# A helical minibinder against a Pantoea YmgB/AriR family protein

The starting design is a 92-residue minibinder that lays its first and third helices against a mostly helical surface of its target, a Pantoea protein of the YmgB/AriR family of biofilm development regulators.

Target sequence: MQQTLITSEYEMSAFLQAFDERYDDEKRVLSEAVVFLLARSGRASRKAILLYLIAELEGTQDVIRLNVLRSCLELVTRPADYTDN

Starting design: EEEEEDEDEDEIDDIVEDLLFQYLRDFLRLLRKGNVKAMKAFIKRMKKEIEKVKGHGDHYVVRVLKLILRVITRLFRIFLRREERRRRREAR

Folding the sequences together gives this model.
Amino acid sequence: MQQTLITSEYEMSAFLQAFDERYDDEKRVLSEAVVFLLARSGRASRKAILLYLIAELEGTQDVIRLNVLRSCLELVTRPADYTDN
Amino acid sequence: EEEEEDEDEDEIDDIVEDLLFQYLRDFLRLLRKGNVKAMKAFIKRMKKEIEKVKGHGDHYVVRVLKLILRVITRLFRIFLRREERRRRREAR
């Protein structure tokens, strides 16, 4: 995860564009998290996003959504140095 | 004089972030590899760590560790259920 703090729609778009197009379901969930956090406090930190995802995971019994949430957790916790450059 | 400072809250938030990030990342790595023995050991070590921290009275850290434990335990059970179904298909 390259972005540690999101405070605007521009930063949210950049955050989501860092993920490959095959993560469409994950992007939807992450977008919901950021929108909620921006509306609530004006900022979406990495910690706040993780806590949101955990709350969603505990609140759902749908196995398909659980699998998407697990994937979101992997994307958010992935080290920034996982790619070359 | 008691001093209620933003710096103390920021330090606690940093500790929580480190715990969430480190434990989840480490467990998710094991989950991706499918290492059942390592996942069982991870959960067992985490339960012991929670009991040690309880003895020191730091219930904020205990709450965070329990939250992480609930999440990884649920992910582990889902993984085991999927692996059992896969094994039954392969045995046919």

Binder helix 1 runs from a salt bridge between its D13 and target K47, across target L50, L51, L73 and T77, to target R70. Helix 3 covers target I54, L57 and L66, and the binder's own R70 pairs with target E58. Every structure and effect on binding here is a model's prediction, presumably a fair guess, and none is measured. Each trial mutates the incumbent, the best design so far, and is compared with it.

## The central faces of helices 1 and 3

Trial 1 is L20→F + R25→Q + L75→M, replacing residues that touch target L51, T77 and P79, and R70, respectively. The combination is predicted to be very harmful. The model cannot place this binder with confidence, so there are no new contacts to read and no way to single out a mutation.

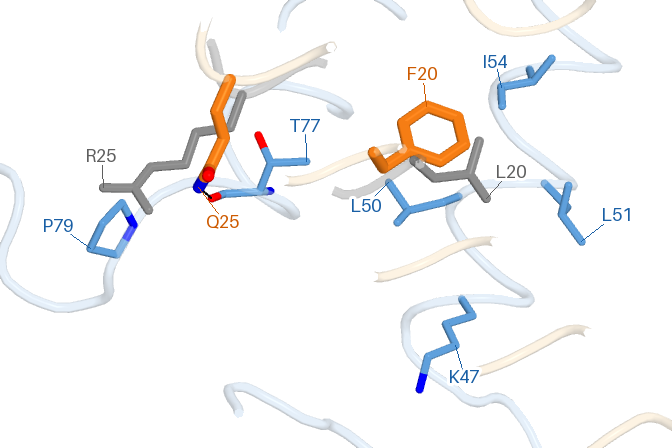
L20→F and R25→Q near target L50, L51, T77 and P79, with old side chains gray, new ones orange and target residues blue. Only one of the repeated predictions is pictured each time, with dashes for its possible hydrogen bonds; the text counts only contacts that most of the models share.

Trial 2, V71→A, shortens a helix 3 residue resting on target I54 and L57. This is computed to be favorable, and the variant becomes the incumbent. The alanine keeps only I54, while binder L75 gains target L57; binder L67 loses target I54, and binder R25 loses target P79. A smaller side chain probably lets helix 3 settle differently against the target.

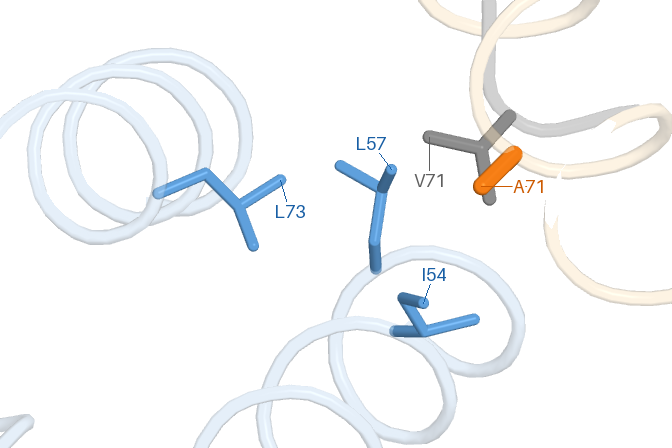
V71→A beside target I54, L57 and L73.

In trial 3, V16→I + L20→I + F21→V, the old valine touches target K47, the leucine K47, L50 and L51, and the phenylalanine R46 and T77. The set is predicted to be helpful and is carried forward. Those contacts persist, except that binder I20 leaves K47. Binder L24 now reaches target T77, and binder R25 hydrogen-bonds to the T77 backbone, despite approaching the like-charged target R46. Removing the ring may let helix 1 lie closer, though no mutation is isolated.

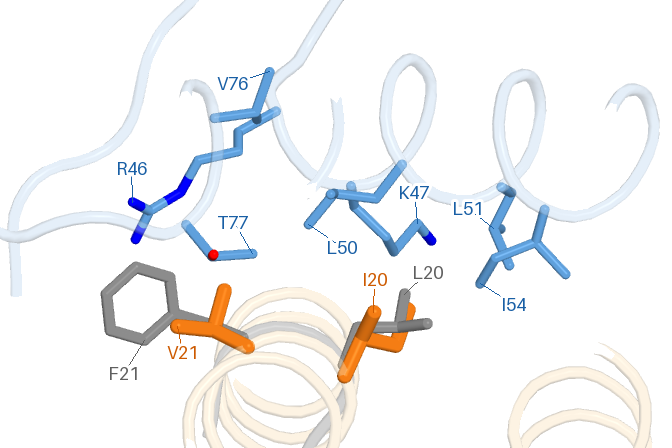
L20→I and F21→V among target R46, K47, L50, L51 and T77.

## The rim at target K47 and V63

Trial 4 combines E1→S + D13→S + I78→R. Binder E1 has no steady partner, D13 forms the salt bridge with target K47, and I78 leans on target L66. Computed to be favorable, all three join the incumbent. S1 remains free, S13 hydrogen-bonds to target K47, and binder R78 spans target V63 and L66. Arginine can cover nonpolar surface with its stem while leaving its charge in water, which may contribute here.

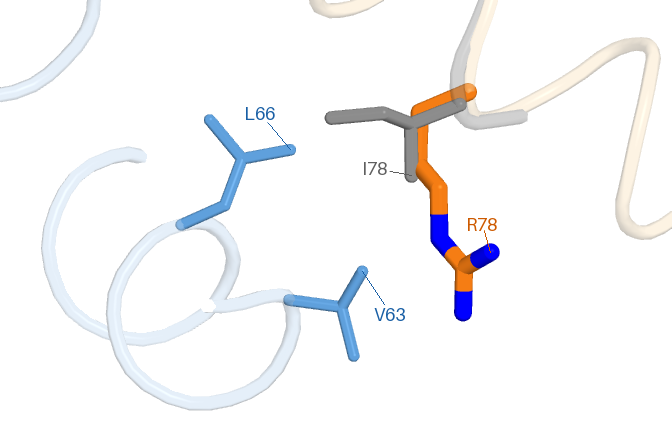
I78→R beside target V63 and L66.

## Helix 1 over target L73 and E74

Trial 5 makes L28→R, at a leucine lying against target L73 and E74. The mutation is predicted to be severely harmful, and no reliable placement of the binder emerges. The likely cause is a charge forced into a site that needs nonpolar packing, close to the positive target R70.

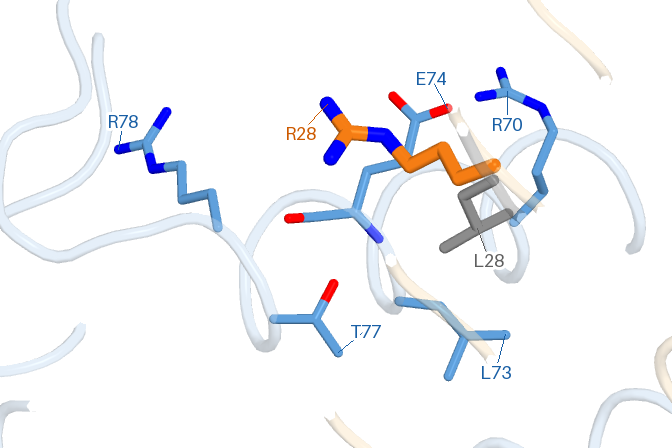
L28→R, laid onto the earlier design's pose, near target R70, L73, E74 and T77.

Trial 6 tries L28→F at the same contact with target L73 and E74. It is predicted to be harmless but no improvement, so leucine stays. The ring keeps both partners and adds target R70, while binder L24 loses target L73. The site apparently tolerates extra nonpolar bulk much better than charge.

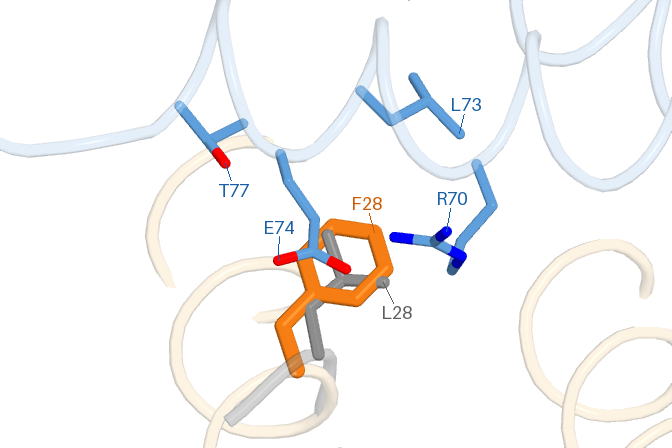
L28→F against target R70, L73, E74 and T77.

## The target loop after L57 and the patch around R46

Trial 7 is I20→M + Y60→D + R74→N. Binder I20 sits on target L50 and L51, Y60 grazes target K47 and L51, and R74 lies on target L57 while hydrogen-bonding to the backbone of L57, E58 and T60. The set is computed to be neutral and is not adopted. M20 keeps both leucines, D60 has no steady partner, and N74 merely brushes L57. The backbone hydrogen bonds seem dispensable, unless the other mutations compensate.

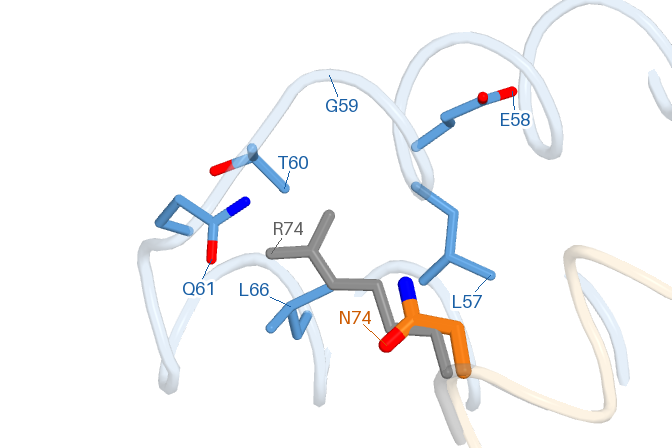
R74→N beside target L57, E58, G59 and T60.

Trial 8, V21→L, enlarges the residue touching target R46 and T77. This is computed to be unfavorable. Leucine retains both and adds target L50, but binder R25 loses target P79. The longer side chain may prop helix 1 away from the target, outweighing the added contact.

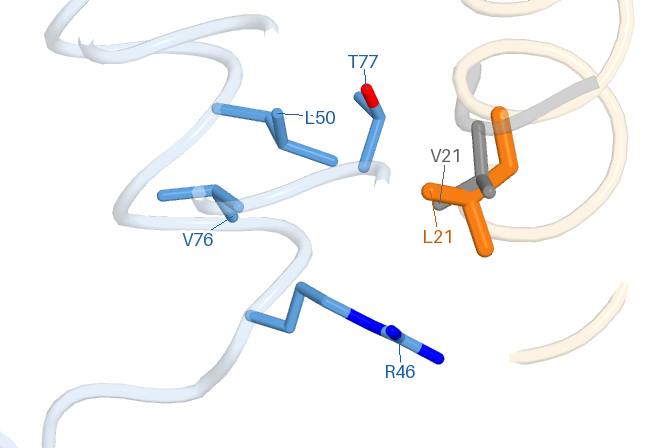
V21→L among target R46, L50, V76 and T77.

Trial 9 applies R25→A + A71→G + R74→L. Binder R25 holds target T77 and P79, A71 meets target I54, and R74 bonds to the target backbone around L57. Together the mutations are predicted to be harmful. All three new residues only skim the target. Lost packing and hydrogen bonds could explain this, as could glycine's tendency to loosen a helix.

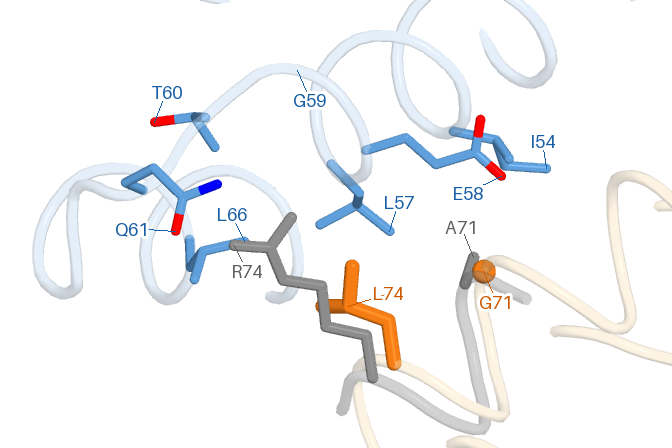
R74→L and A71→G near target I54, L57, E58 and L66.

In trial 10, E17→Y + I68→T + R78→Q, the glutamate touches target K47 and forms a salt bridge with target R46, the isoleucine grazes target I54, and the arginine covers target V63 and L66. The change is predicted to be harmless, without gain, and the incumbent stands. Y17 contacts target R46, K47 and L50, while T68 and Q78 keep their predecessors' partners. Target K47 trades binder S13 and I16 for bonds with I12 and D14, which may offset the lost salt bridge.

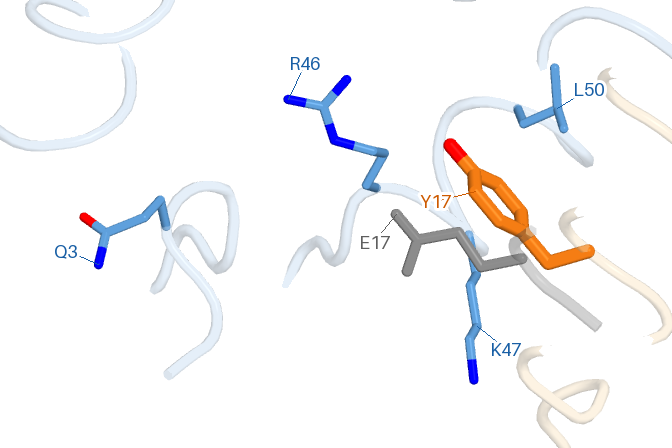
E17→Y beside target R46, K47 and L50.

Trial 11 brings E17→Q + V21→F + L67→R. Binder E17 pairs with target R46, V21 touches target R46 and T77, and L67 lightly meets target L51, I54 and E58. The result is computed to be strongly unfavorable. Q17 keeps only target K47, F21 has the valine's partners, and R67 gains a salt bridge to target E58. Renewed bulk at 21 is a plausible cause, given trial 8, but the other mutations may share the cost.

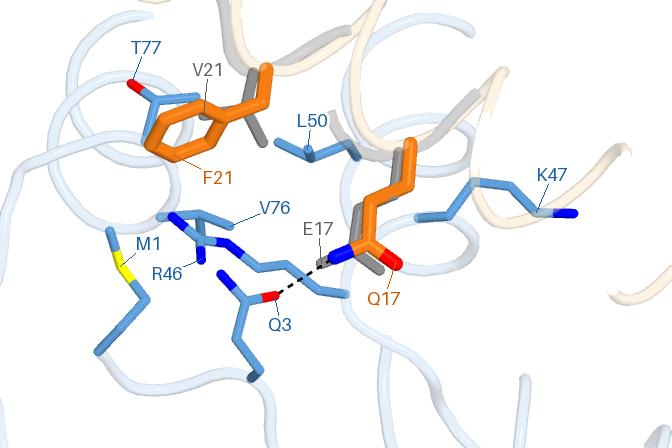
V21→F and E17→Q near target R46, K47, L50 and T77.

## Helix 2 and the helix 1 contact stripe

Trial 12, H56→E, alters a helix 2 residue with no lasting target contact. It is computed to be neutral, and histidine is retained. The glutamate finds no partner either, presumably why it matters so little.

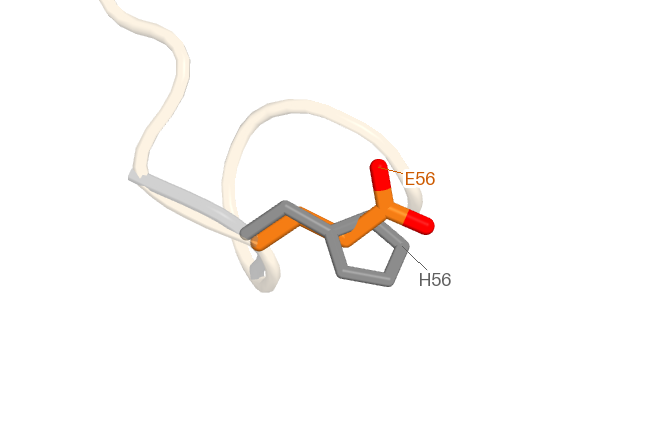
H56→E, with no target residue close enough to be drawn.

Trial 13 is I20→Y + L28→Q + Y60→F. Binder I20 rests on target L50 and L51, L28 on target L73 and E74, and Y60 just reaches target K47 and L51. These mutations are predicted to be very harmful, leaving the binder without a trustworthy pose. An aromatic ring at 20 and a polar group at 28 echo trials 1 and 5, so either could be responsible.

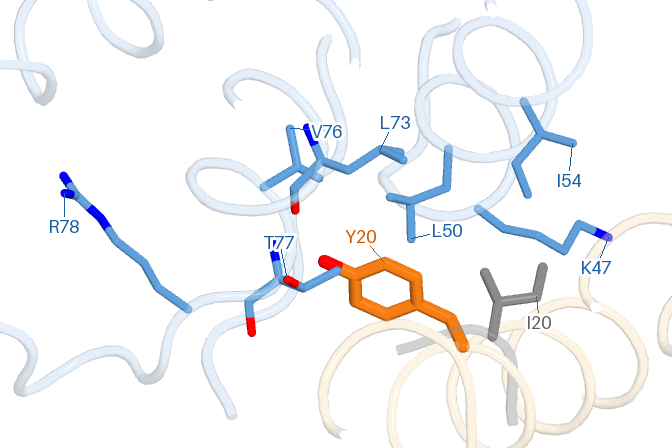
I20→Y, laid onto the earlier design's pose, near target K47, L50, I54 and L73.

Trial 14, V21→T, exchanges a methyl for a hydroxyl next to target R46 and T77. The swap is computed to be unfavorable. Threonine keeps both contacts and even hydrogen-bonds to R46, while binder R32 loses its salt bridge with target E74. Since the shape hardly changes, the new bond probably fails to repay the cost of taking a hydroxyl out of water.

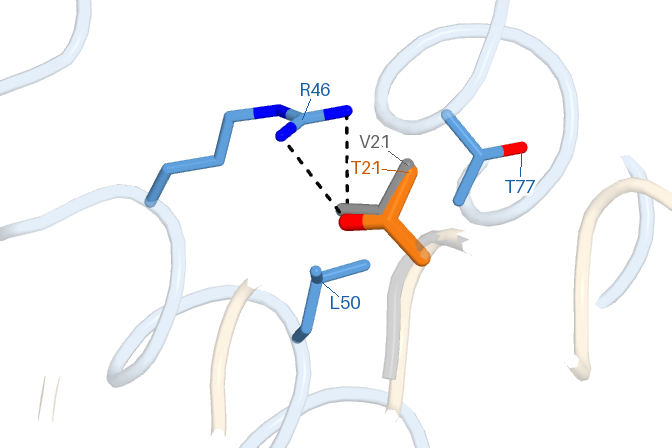
V21→T beside target R46, L50 and T77.

Trial 15 makes E17→W + I20→W + Y60→M, where the old residues respectively contact target R46 and K47, cover L50 and L51, and graze K47 and L51. The set is predicted to be highly harmful. W17 lies on target K47 and L50, but W20 and M60 have no steady partners, and binder I16, V21 and L24 each lose contact with a target neighbor. The tryptophans may be too large for helix 1 to seat as before.

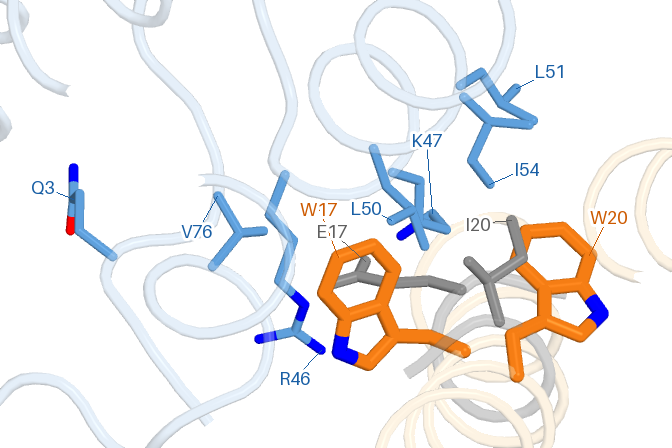
E17→W and I20→W near target R46, K47, L50 and L51.

## The seam between the helices and its flanks

Trial 16 combines I20→V + L24→I + L75→Y. Binder I20 touches target L50 and L51, L24 target L73 and T77, and L75 target L57, L66 and R70. This is computed to be strongly unfavorable. V20 loses target L51, I24 adds target L50 and I54, and Y75 adds a hydrogen bond to target R70, while binder R74 lets go of target L57. Tyrosine may displace helix 3, but the contacts do not clearly explain so large a loss.

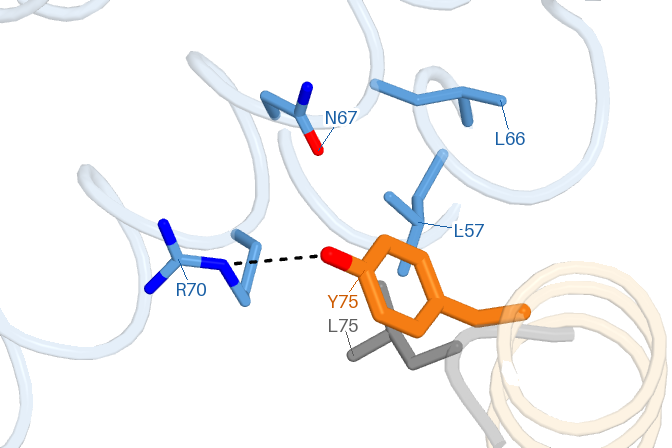
L75→Y among target L57, L66, N67 and R70.

Trial 17, R82→E, reverses the charge of a helix 3 residue that scarcely reaches target N67. The reversal is predicted to be harmless but brings no benefit, and is not kept. The glutamate only brushes target V63, so the position seems too peripheral for its charge to matter.

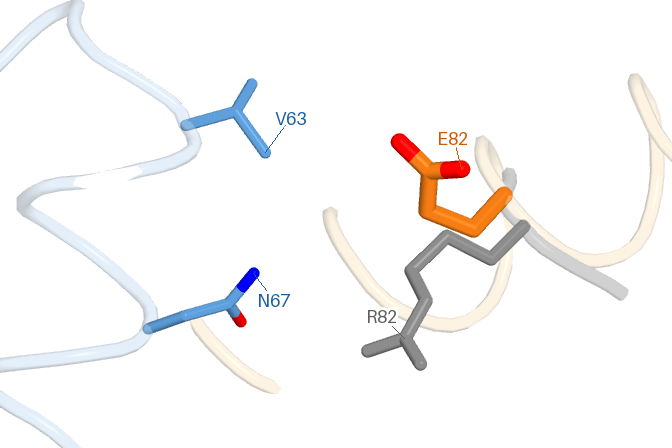
R82→E near target V63 and N67.

Trial 18 is E17→A + L24→M + R25→M. Binder E17 pairs with target R46, L24 touches target L73 and T77, and R25 holds target T77 and P79. The combination is predicted to be very harmful. The binder shifts, bringing A17 to target T77, M24 to target L57, and M25 to target R70, L73 and E74. The old side chains may jointly set the register of helix 1.

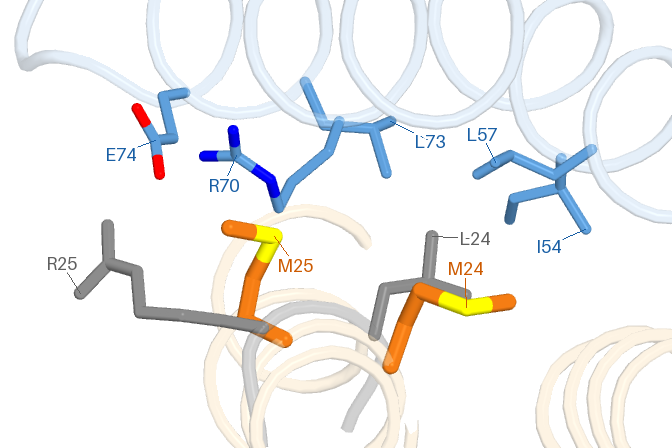
R25→M and L24→M near target L57, R70, L73 and E74, with the old binder laid onto the new pose.

## The whole interface

The best design is the incumbent from trial 4, carrying E1→S + D13→S + V16→I + L20→I + F21→V + V71→A + I78→R. It is predicted to be far better than the start, with a confidently modelled interface.

Final design: SEEEEDEDEDEISDIIEDLIVQYLRDFLRLLRKGNVKAMKAFIKRMKKEIEKVKGHGDHYVVRVLKLILRAITRLFRRFLRREERRRRREAR

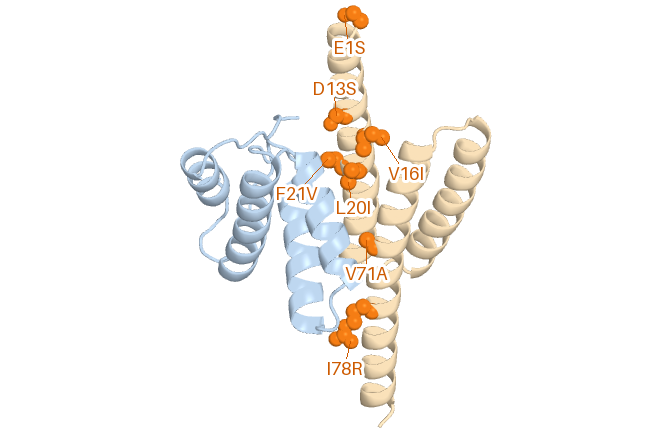
The final complex, with the target pale blue, the binder pale orange and side chains that differ from the start as orange spheres.

The predictions favor a nonpolar core formed by binder positions 20, 21, 24 and 28 on helix 1 and 71 and 75 on helix 3. Single mutations give the firmest guidance. Position 21, against target R46 and T77, prefers small, nonpolar valine to leucine or threonine. Position 71, over target I54, prefers alanine to valine. Position 28, on target L73 and E74, accepts leucine or phenylalanine but not arginine. Combined mutations suggest, less firmly, isoleucine or methionine at 20 and leucine at 24 and 75.

Around this core, the favored design sets polar side chains on the target's charges and exposed backbone: S13 on target K47, E17 on target R46, R25 on target T77, R32 on target E74, R70 on target E58, and R74 on the target backbone around L57. Positions 17, 74 and 78 appear to allow some substitution, whereas every combination that replaces R25 fares worse.

The predictions argue against charge at 28, bulk or polarity at 21 and, more tentatively, aromatic rings at 20 and glycine at 71. They favor side chains that fit snugly, and an added contact or hydrogen bond is no assurance of a better design.